# Mutating a minibinder against a DUF6968 protein

The starting design is an 82-residue minibinder that rests helices 1 and 3 against its target, a DUF6968 domain-containing protein from Brevundimonas.

Target sequence: MTSPVVCERTYQTERDGQVRPVPVRWRKPVPDPRGDWACEYEIEWPDREPRISRAFGVDSVQALYLALQNVASELYTAKPAVFLFEPDDILHLPTAGLEDLESARTKGRS

Starting design: MSLREQVKALQSEAYALQGKVVKAIRKGISQKAIDSYIAQFRDILAKAKRVLDNSGGDMEIKMIYTDIKNAVDFMVWILKEQ

The two are predicted to dock like this:
């Protein structure tokens, strides 16, 4: 049984001069049989299969937090580039170890 | 250094390596460099696992270890996709 969506956001990407939506969904964290918690997320890439994956945490909060962070990591490293409102903007998701990628989007070269 | 300090230092090391590797991927990365970075991430994770195993069930250490594992697993996945 698929747990319900608890938050979502639609990003954008541009290819061949066309802007296309990139919907993202996070589902309610659930206990994993091994004793951890899992938070499933989905990224609907244009022109390819949706990316469905999970983050695992010691509790539901960590699972959710890491799922938000994992999506940030996937979107910041994606080709072609992903944006929320305008090309080269930040994505407004929690990050760790990606400070240089965020800085490049707000101020130019680093 | 306490076990908590050790695992926090390993987390910082993992995130610093993550930033370095993301830059290398954007510039173009060789297979030799990919293999080297994967080994470095796995070494960090192995060290963090040893801290966890010696922690006597310390929940802060388990949470930080889980952060490290998540970062390492993501980076290994990305590196293998190159």
């Amino acid at each position: 049984m698929t747990s319900p969506v608890v938050c979502e956001r639609t990003y954008q990407t541009e290819r061949d001069g066309q802007v296309r939506p990139v919907p993202v969904r996070w589902r309610k964290p659930v206990p994993d049989p091994r004793g951890d918690w899992a938070c499933e997320y989905e990224i609907e890439w244009p022109d390819r299969e949706p990316r469905i994956s999970r983050a695992f945490g010691v509790d539901s909060v960590q699972a959710l937090y890491l799922a938000l962070q994992n999506v940030a990591s996937e979107l910041y490293t994606a080709k072609p580039a992903v944006f929320l409102f305008e090309p080269d903007d930040i994505l407004h998701l929690p990050t760790a170890g990606l400070e240089d990628l965020e800085s490049a989007r707000t101020k130019g070269r680093s | 250094m306490s076990l908590r300090e050790q695992v926090k230092a390993l987390q910082s090391e993992a995130y610093a390596l993550q930033g370095k590797v993301v830059k290398a991927i954007r510039k173009g990365i060789s297979q030799k460099a990919i293999d080297s970075y994967i080994a470095q991430f796995r070494d960090i994770l192995a060290k963090a696992k040893r801290v966890l195993d010696n922690s006597g069930g310390d929940m802060e250490i388990k949470m930080i270890y889980t952060d490290i594992k998540n970062a390492v697993d993501f980076m290994v996945w990305i590196l293998k996709e190159q």

Binder helix 1 lies along target Ala96 to Leu101. Helix 3 runs from target Val58 past Gln62 and Leu66 to Glu74. Nothing here is measured: all structures and effects on binding are computed predictions.

Each mutant builds on the current lead, initially the starting design.

## R26Y

Does R26Y damage the interface?

Prediction: Yes, binding likely suffers.

On helix 1, tyrosine touches target Leu101 just as arginine does, and binder Asp67 gains a hydrogen bond to target Tyr65. These contacts do not explain the decline.

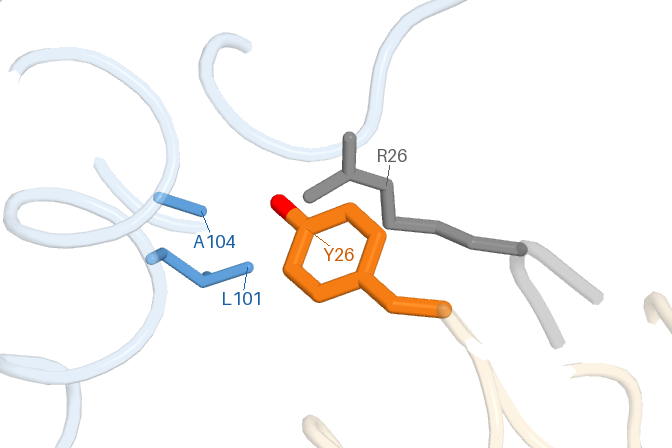
R26Y near target Leu101 and Ala104, with the old side chain gray, the new one orange and target residues blue. The close-ups each come from a single predicted structure, whose polar contacts are dashed; some don't hold up in repeat predictions, and the text doesn't count them.

## Q18K

How would you characterise Q18K?

Prediction: Favourable; modelled binding improves.

Lysine keeps glutamine's hydrogen bond to the target's Ala96 backbone and its contact with Leu98, and adds a bond to target Ser73. Its long, amine-tipped side chain plausibly suits these oxygen acceptors. This mutant becomes the current lead.

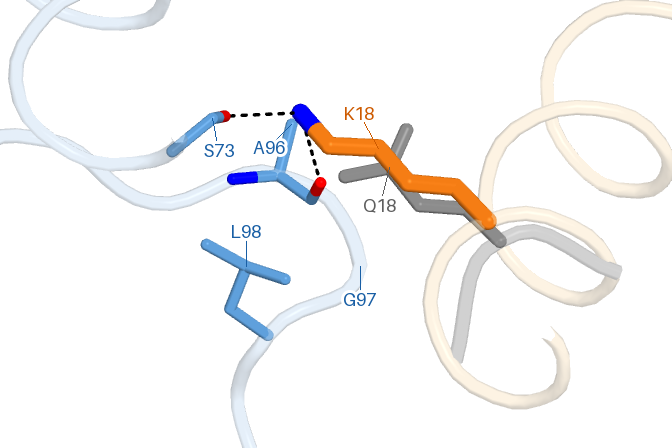
Q18K beside target Ser73, Ala96 and Leu98.

## V22L+F74N

What happens to binding with V22L+F74N?

Prediction: It is expected to increase.

Binder Leu22 meets target Thr77, Leu98 and Leu101, as valine does. On helix 3, Asn74 trades phenylalanine's packing against target Ser73 and Glu74 for a hydrogen bond to that glutamate and contact with target Asn70. An amide may suit this polar patch better, though neither mutation is isolated. Both carry forward.

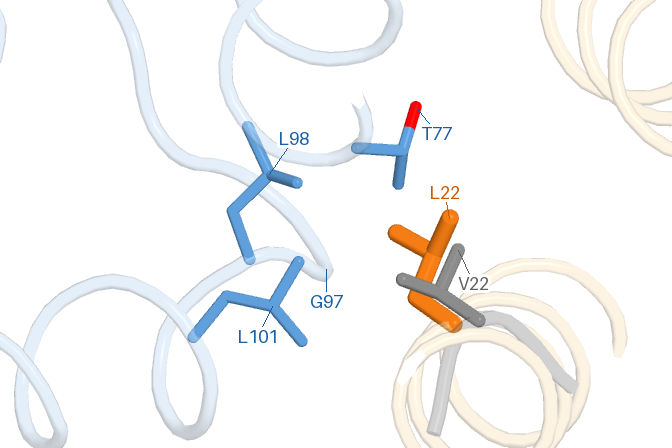
V22L among target Thr77, Leu98 and Leu101.

## K18A+K62H

Should I prioritize K18A+K62H?

Prediction: No, computed binding falls.

Alanine cannot make lysine's hydrogen bonds to target Ser73 and Ala96, while binder His62 preserves the contact with target Val58. The missing bonds are the likelier cause.

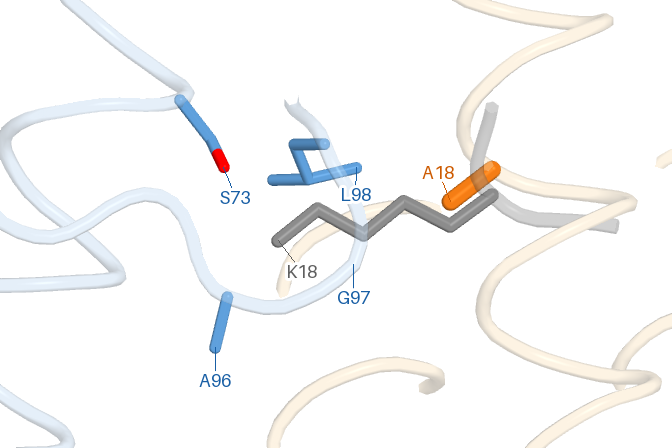
K18A near target Ser73, Ala96 and Leu98.

## K18A+D67L

Does K18A+D67L harm the interface?

Prediction: Yes, binding likely suffers greatly.

Lysine's bonds vanish again. Binder Leu67 settles against target Leu66, which aspartate only grazes, but offers nearby target Gln62 no polar partner. The steeper drop than with K18A+K62H suggests that leucine adds a cost.

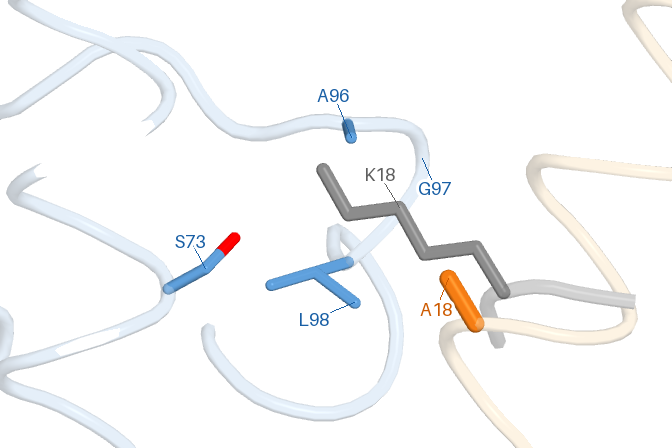
K18A beside target Ser73, Ala96 and Gly97.

## K18E

What is the effect of K18E?

Prediction: Strongly unfavourable; modelled binding drops sharply.

Glutamate still bonds to target Ser73 but loses the target's Ala96 backbone. It cannot donate a hydrogen bond to a carbonyl, and its negative charge probably sits poorly there.

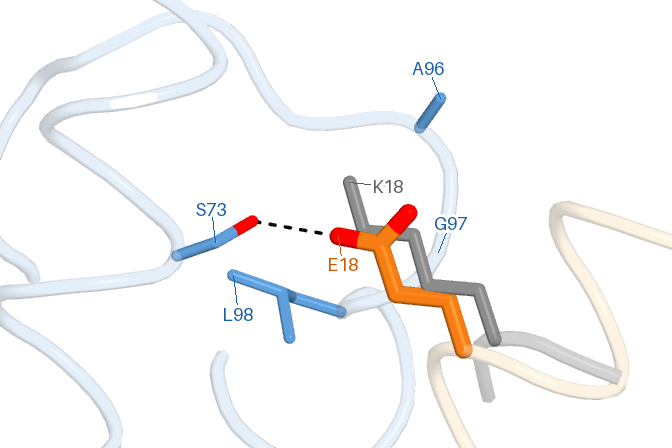
K18E with target Ser73 and Ala96.

## W77R

If I introduce W77R, what happens to binding?

Prediction: It likely decreases.

On helix 3, tryptophan lies against target Arg51 and Glu74. Arginine adds a salt bridge to that glutamate and hydrogen bonds to target Tyr41 and Ser53, but brings positive charge near target Arg51. Repulsion, or losing the broad ring, may outweigh the gains.

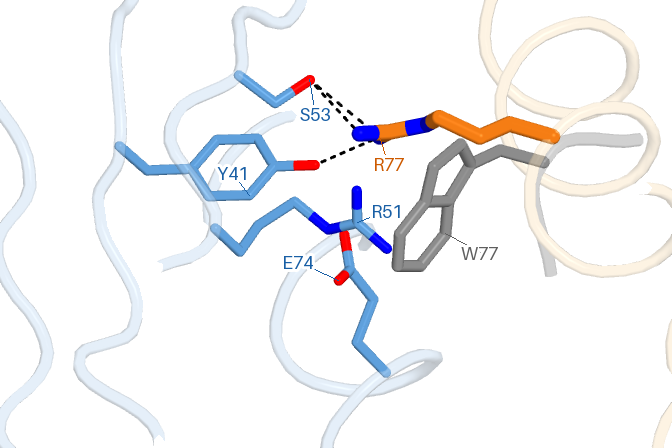
W77R among target Tyr41, Arg51, Ser53 and Glu74.

## K62I

Does K62I deserve priority?

Prediction: Not particularly; computed binding is about the same.

Binder Lys62 leans on target Val58, whereas isoleucine scarcely reaches it. That contact seems to matter little.

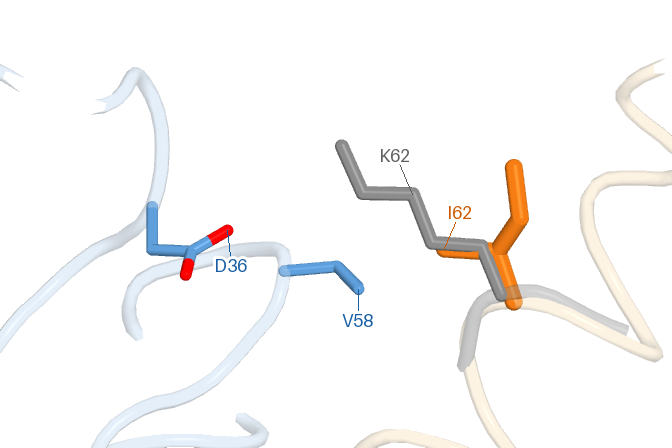
K62I near target Asp36 and Val58.

## L22V+D67E

Does L22V+D67E damage the interface?

Prediction: No, it likely benefits binding.

Binder Glu67, one carbon longer than aspartate, hydrogen-bonds to target Gln62 and rests against target Tyr65 and Leu66. The restored Val22 keeps target Thr77 and Leu98 but gives up Leu101. Glutamate's reach may explain the gain, though the pair is tested together. This becomes the current lead.

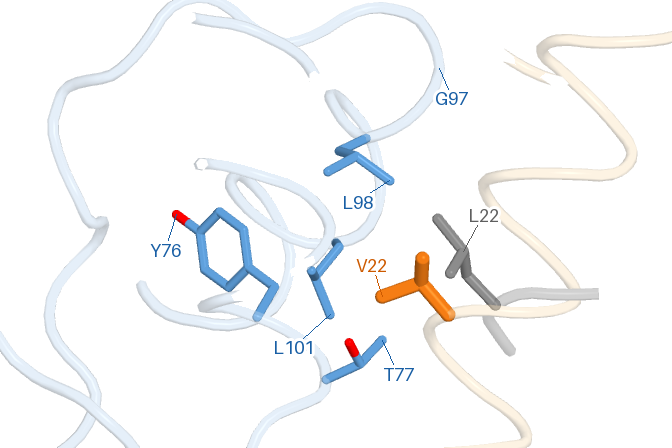
L22V among target Thr77, Leu98 and Leu101.

## T66V+N74Y

How would you describe the effect of T66V+N74Y?

Prediction: Very unfavourable; modelled binding suffers badly.

Binder Val66 keeps target Gln62 but loses Gly57. Tyrosine swaps asparagine's hydrogen bond to target Glu74 for bonds to target Thr77 and the Ser73 backbone, while binder Ile25 loses target Thr77 and Lys79. The bulky ring may disturb the fit, but valine could share the blame.

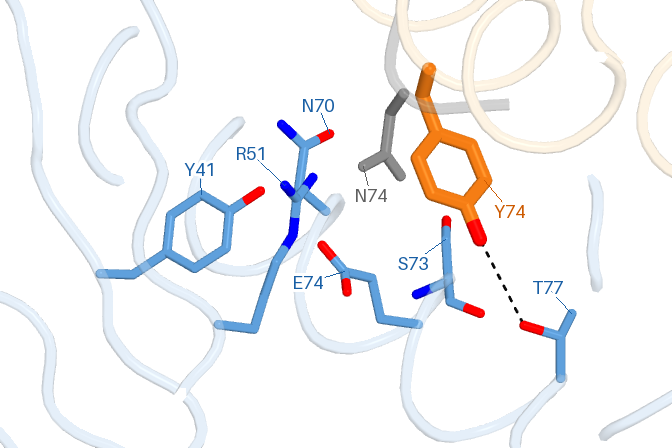
N74Y beside target Ser73, Glu74 and Thr77.

## R26D+E67N

What happens to binding with R26D+E67N?

Prediction: It likely stays put.

Binder Asp26 gives up arginine's contacts with target Tyr76 and Leu101, but removes a like charge near target Arg105. Binder Asn67 packs less yet retains the bond to target Gln62, which may be enough.

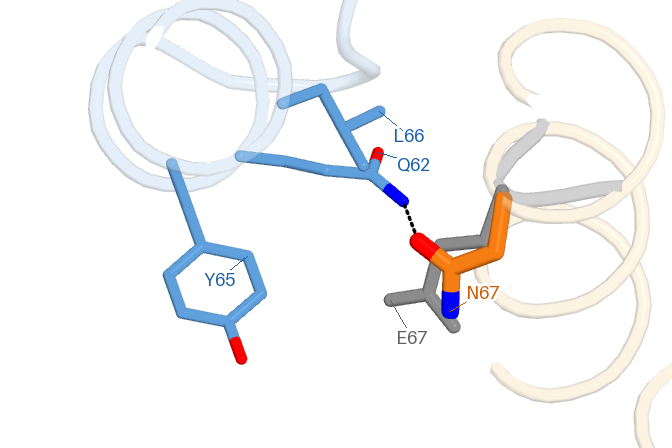
E67N with target Gln62, Tyr65 and Leu66.

## K18R+N74F

Should I prioritize K18R+N74F?

Prediction: No, computed binding falls steeply.

Arginine keeps the bond to target Ala96 and switches from target Ser73 to Gln69. Phenylalanine forfeits the bond to target Glu74, and binder Ile78 loses contact with target Ser73, Glu74 and Thr77. A large ring may again unsettle its neighbours.

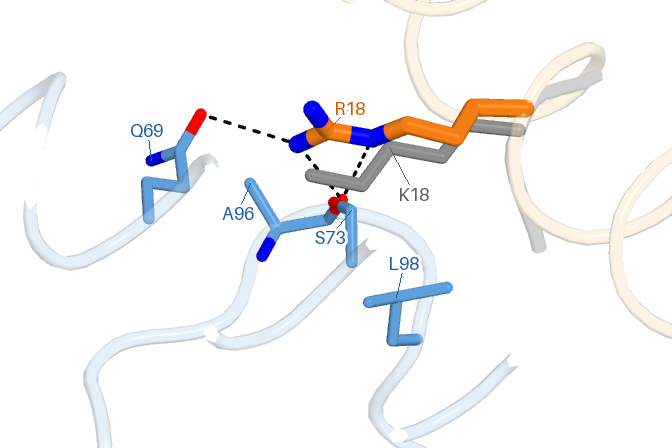
K18R near target Gln69, Ser73 and Ala96.

## K18R+M63Q

Does K18R+M63Q harm the interface?

Prediction: No, binding likely holds.

Arginine makes the same switch, and binder Gln63 preserves methionine's contact with target Val58 and backbone bond to target Gln62. Arginine's tolerance here points to N74F as the previous mutant's problem.

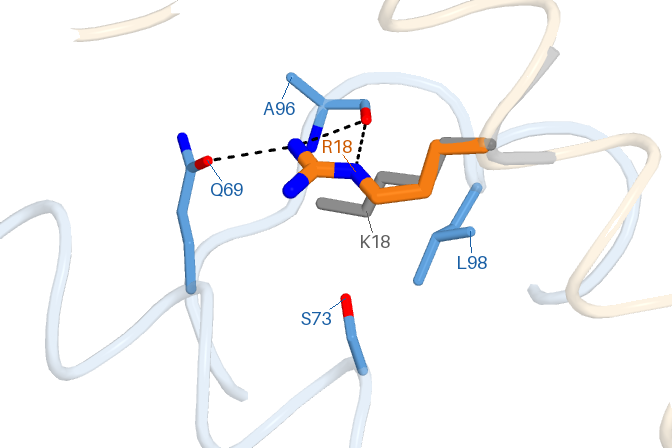
K18R beside target Gln69, Ala96 and Leu98.

## K18Q+N70S

How would you characterise K18Q+N70S?

Prediction: Neutral; modelled binding is essentially unaltered.

Binder Ser70 retains asparagine's contact with target Leu66 and bond to target Asn70. Glutamine loses target Ser73 and Leu98 but still bonds to Ala96. The contacts leave unclear why lysine's earlier advantage does not show.

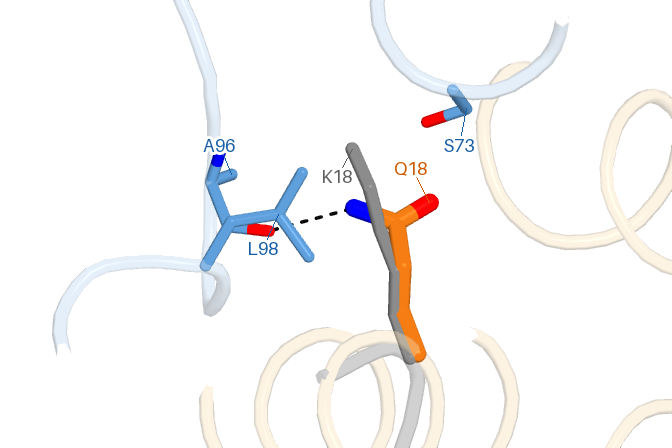
K18Q with target Ser73, Ala96 and Leu98.

## Y15T+R26Q

If I introduce Y15T+R26Q, how does binding respond?

Prediction: It is expected to stay level.

On helix 1, threonine only brushes target Ala96, where tyrosine rests. Glutamine loses target Leu101 but keeps the bond to the target's Tyr76 backbone. Neither packing contact appears essential.

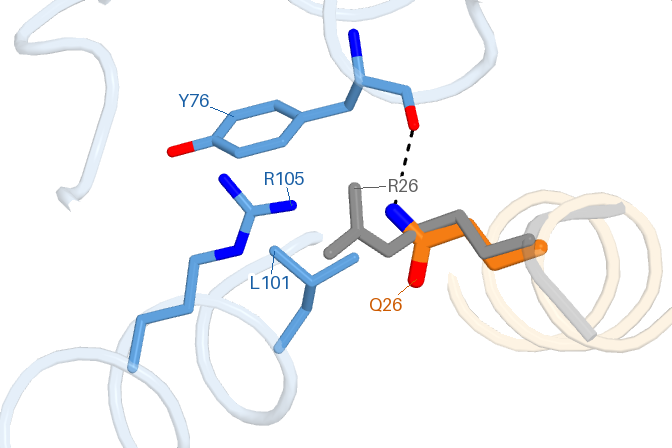
R26Q near target Tyr76, Leu101 and Arg105.

## R26L

Is R26L worth prioritizing?

Prediction: Not especially; computed binding hardly changes.

Leucine stays against target Leu101, shedding both the bond to target Tyr76 and the like charge near target Arg105. These effects may cancel.

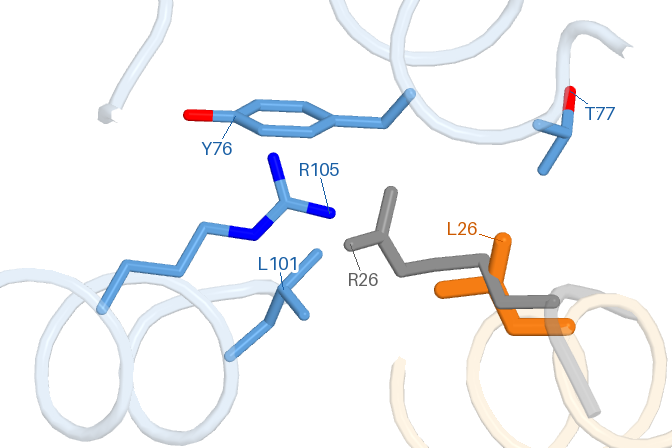
R26L beside target Tyr76, Leu101 and Arg105.

## K18H+R26Q

Does K18H+R26Q damage the interface?

Prediction: No, binding likely holds.

Histidine reproduces lysine's hydrogen bonds to target Ser73 and Ala96, and glutamine keeps arginine's bond to target Tyr76. Ring nitrogens can apparently stand in for lysine's amine.

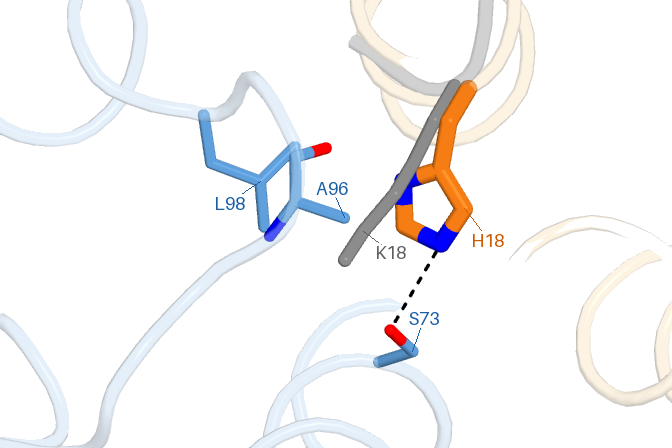
K18H with target Ser73 and Ala96.

## N74S

What is the effect of N74S?

Prediction: Neutral; modelled binding is much the same.

Serine loses the bond to target Glu74 and only skims target Asn70 and Ser73. Avoiding bulk here may therefore matter more than making that bond.

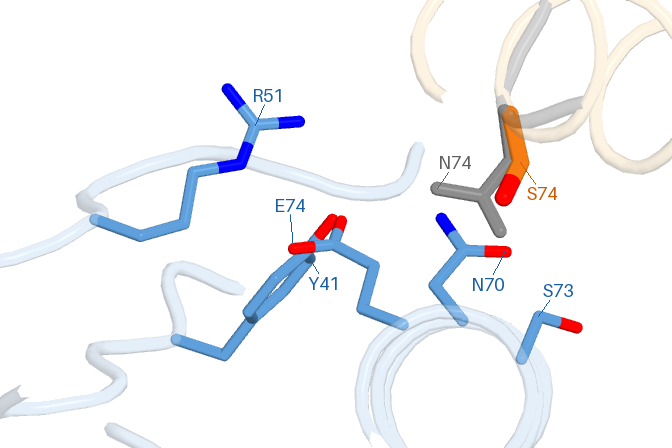
N74S near target Asn70, Ser73 and Glu74.

## K18Q+N74H

What happens to binding with K18Q+N74H?

Prediction: It likely stays about the same.

Of lysine's contacts, glutamine keeps only the bond to target Ala96. Histidine retains asparagine's bond to target Glu74 and adds one to target Asn70, suggesting that a smaller, polar ring fits.

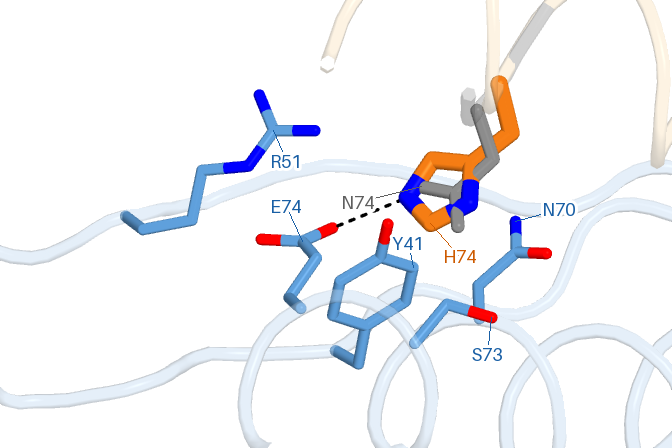
N74H among target Asn70, Ser73 and Glu74.

## What this target wants from a binder

The best design is the lead produced by L22V+D67E. It differs from the start by Q18K+D67E+F74N, and is predicted to bind far better, with a confidently modelled interface.

Final design: MSLREQVKALQSEAYALKGKVVKAIRKGISQKAIDSYIAQFRDILAKAKRVLDNSGGDMEIKMIYTEIKNAVDNMVWILKEQ

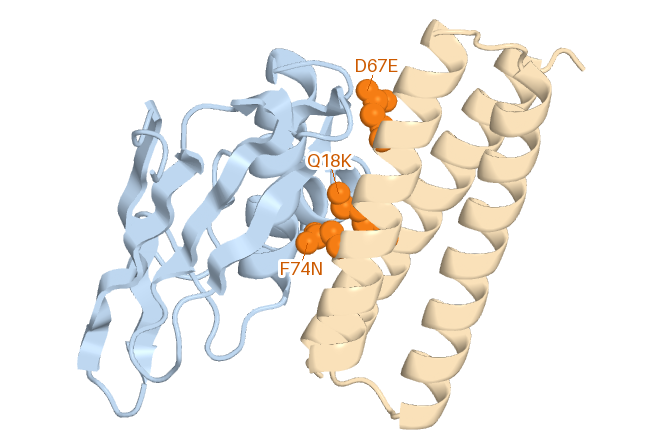
The final complex, with the target pale blue, the binder pale orange and side chains that differ from the start as orange spheres.

On binder helix 1, the predictions favor a hydrogen-bond donor at position 18 that reaches the target's Ala96 backbone. Lysine serves well, with arginine, histidine and glutamine tolerated in paired mutations. Aliphatic side chains at 22 and 25 cover target Thr77, with 22 also meeting target Leu98.

On helix 3, they favor a polar residue at 67 that reaches target Gln62, a compact polar residue at 74, and tryptophan over arginine at 77. Binder positions 63, 66, 70 and 78 complete this face, while 15, 26 and 62 accept some change.

The predictions argue against glutamate at 18 and tyrosine at 26. On evidence from paired mutations, they also discourage alanine at 18, leucine at 67, and phenylalanine or tyrosine at 74.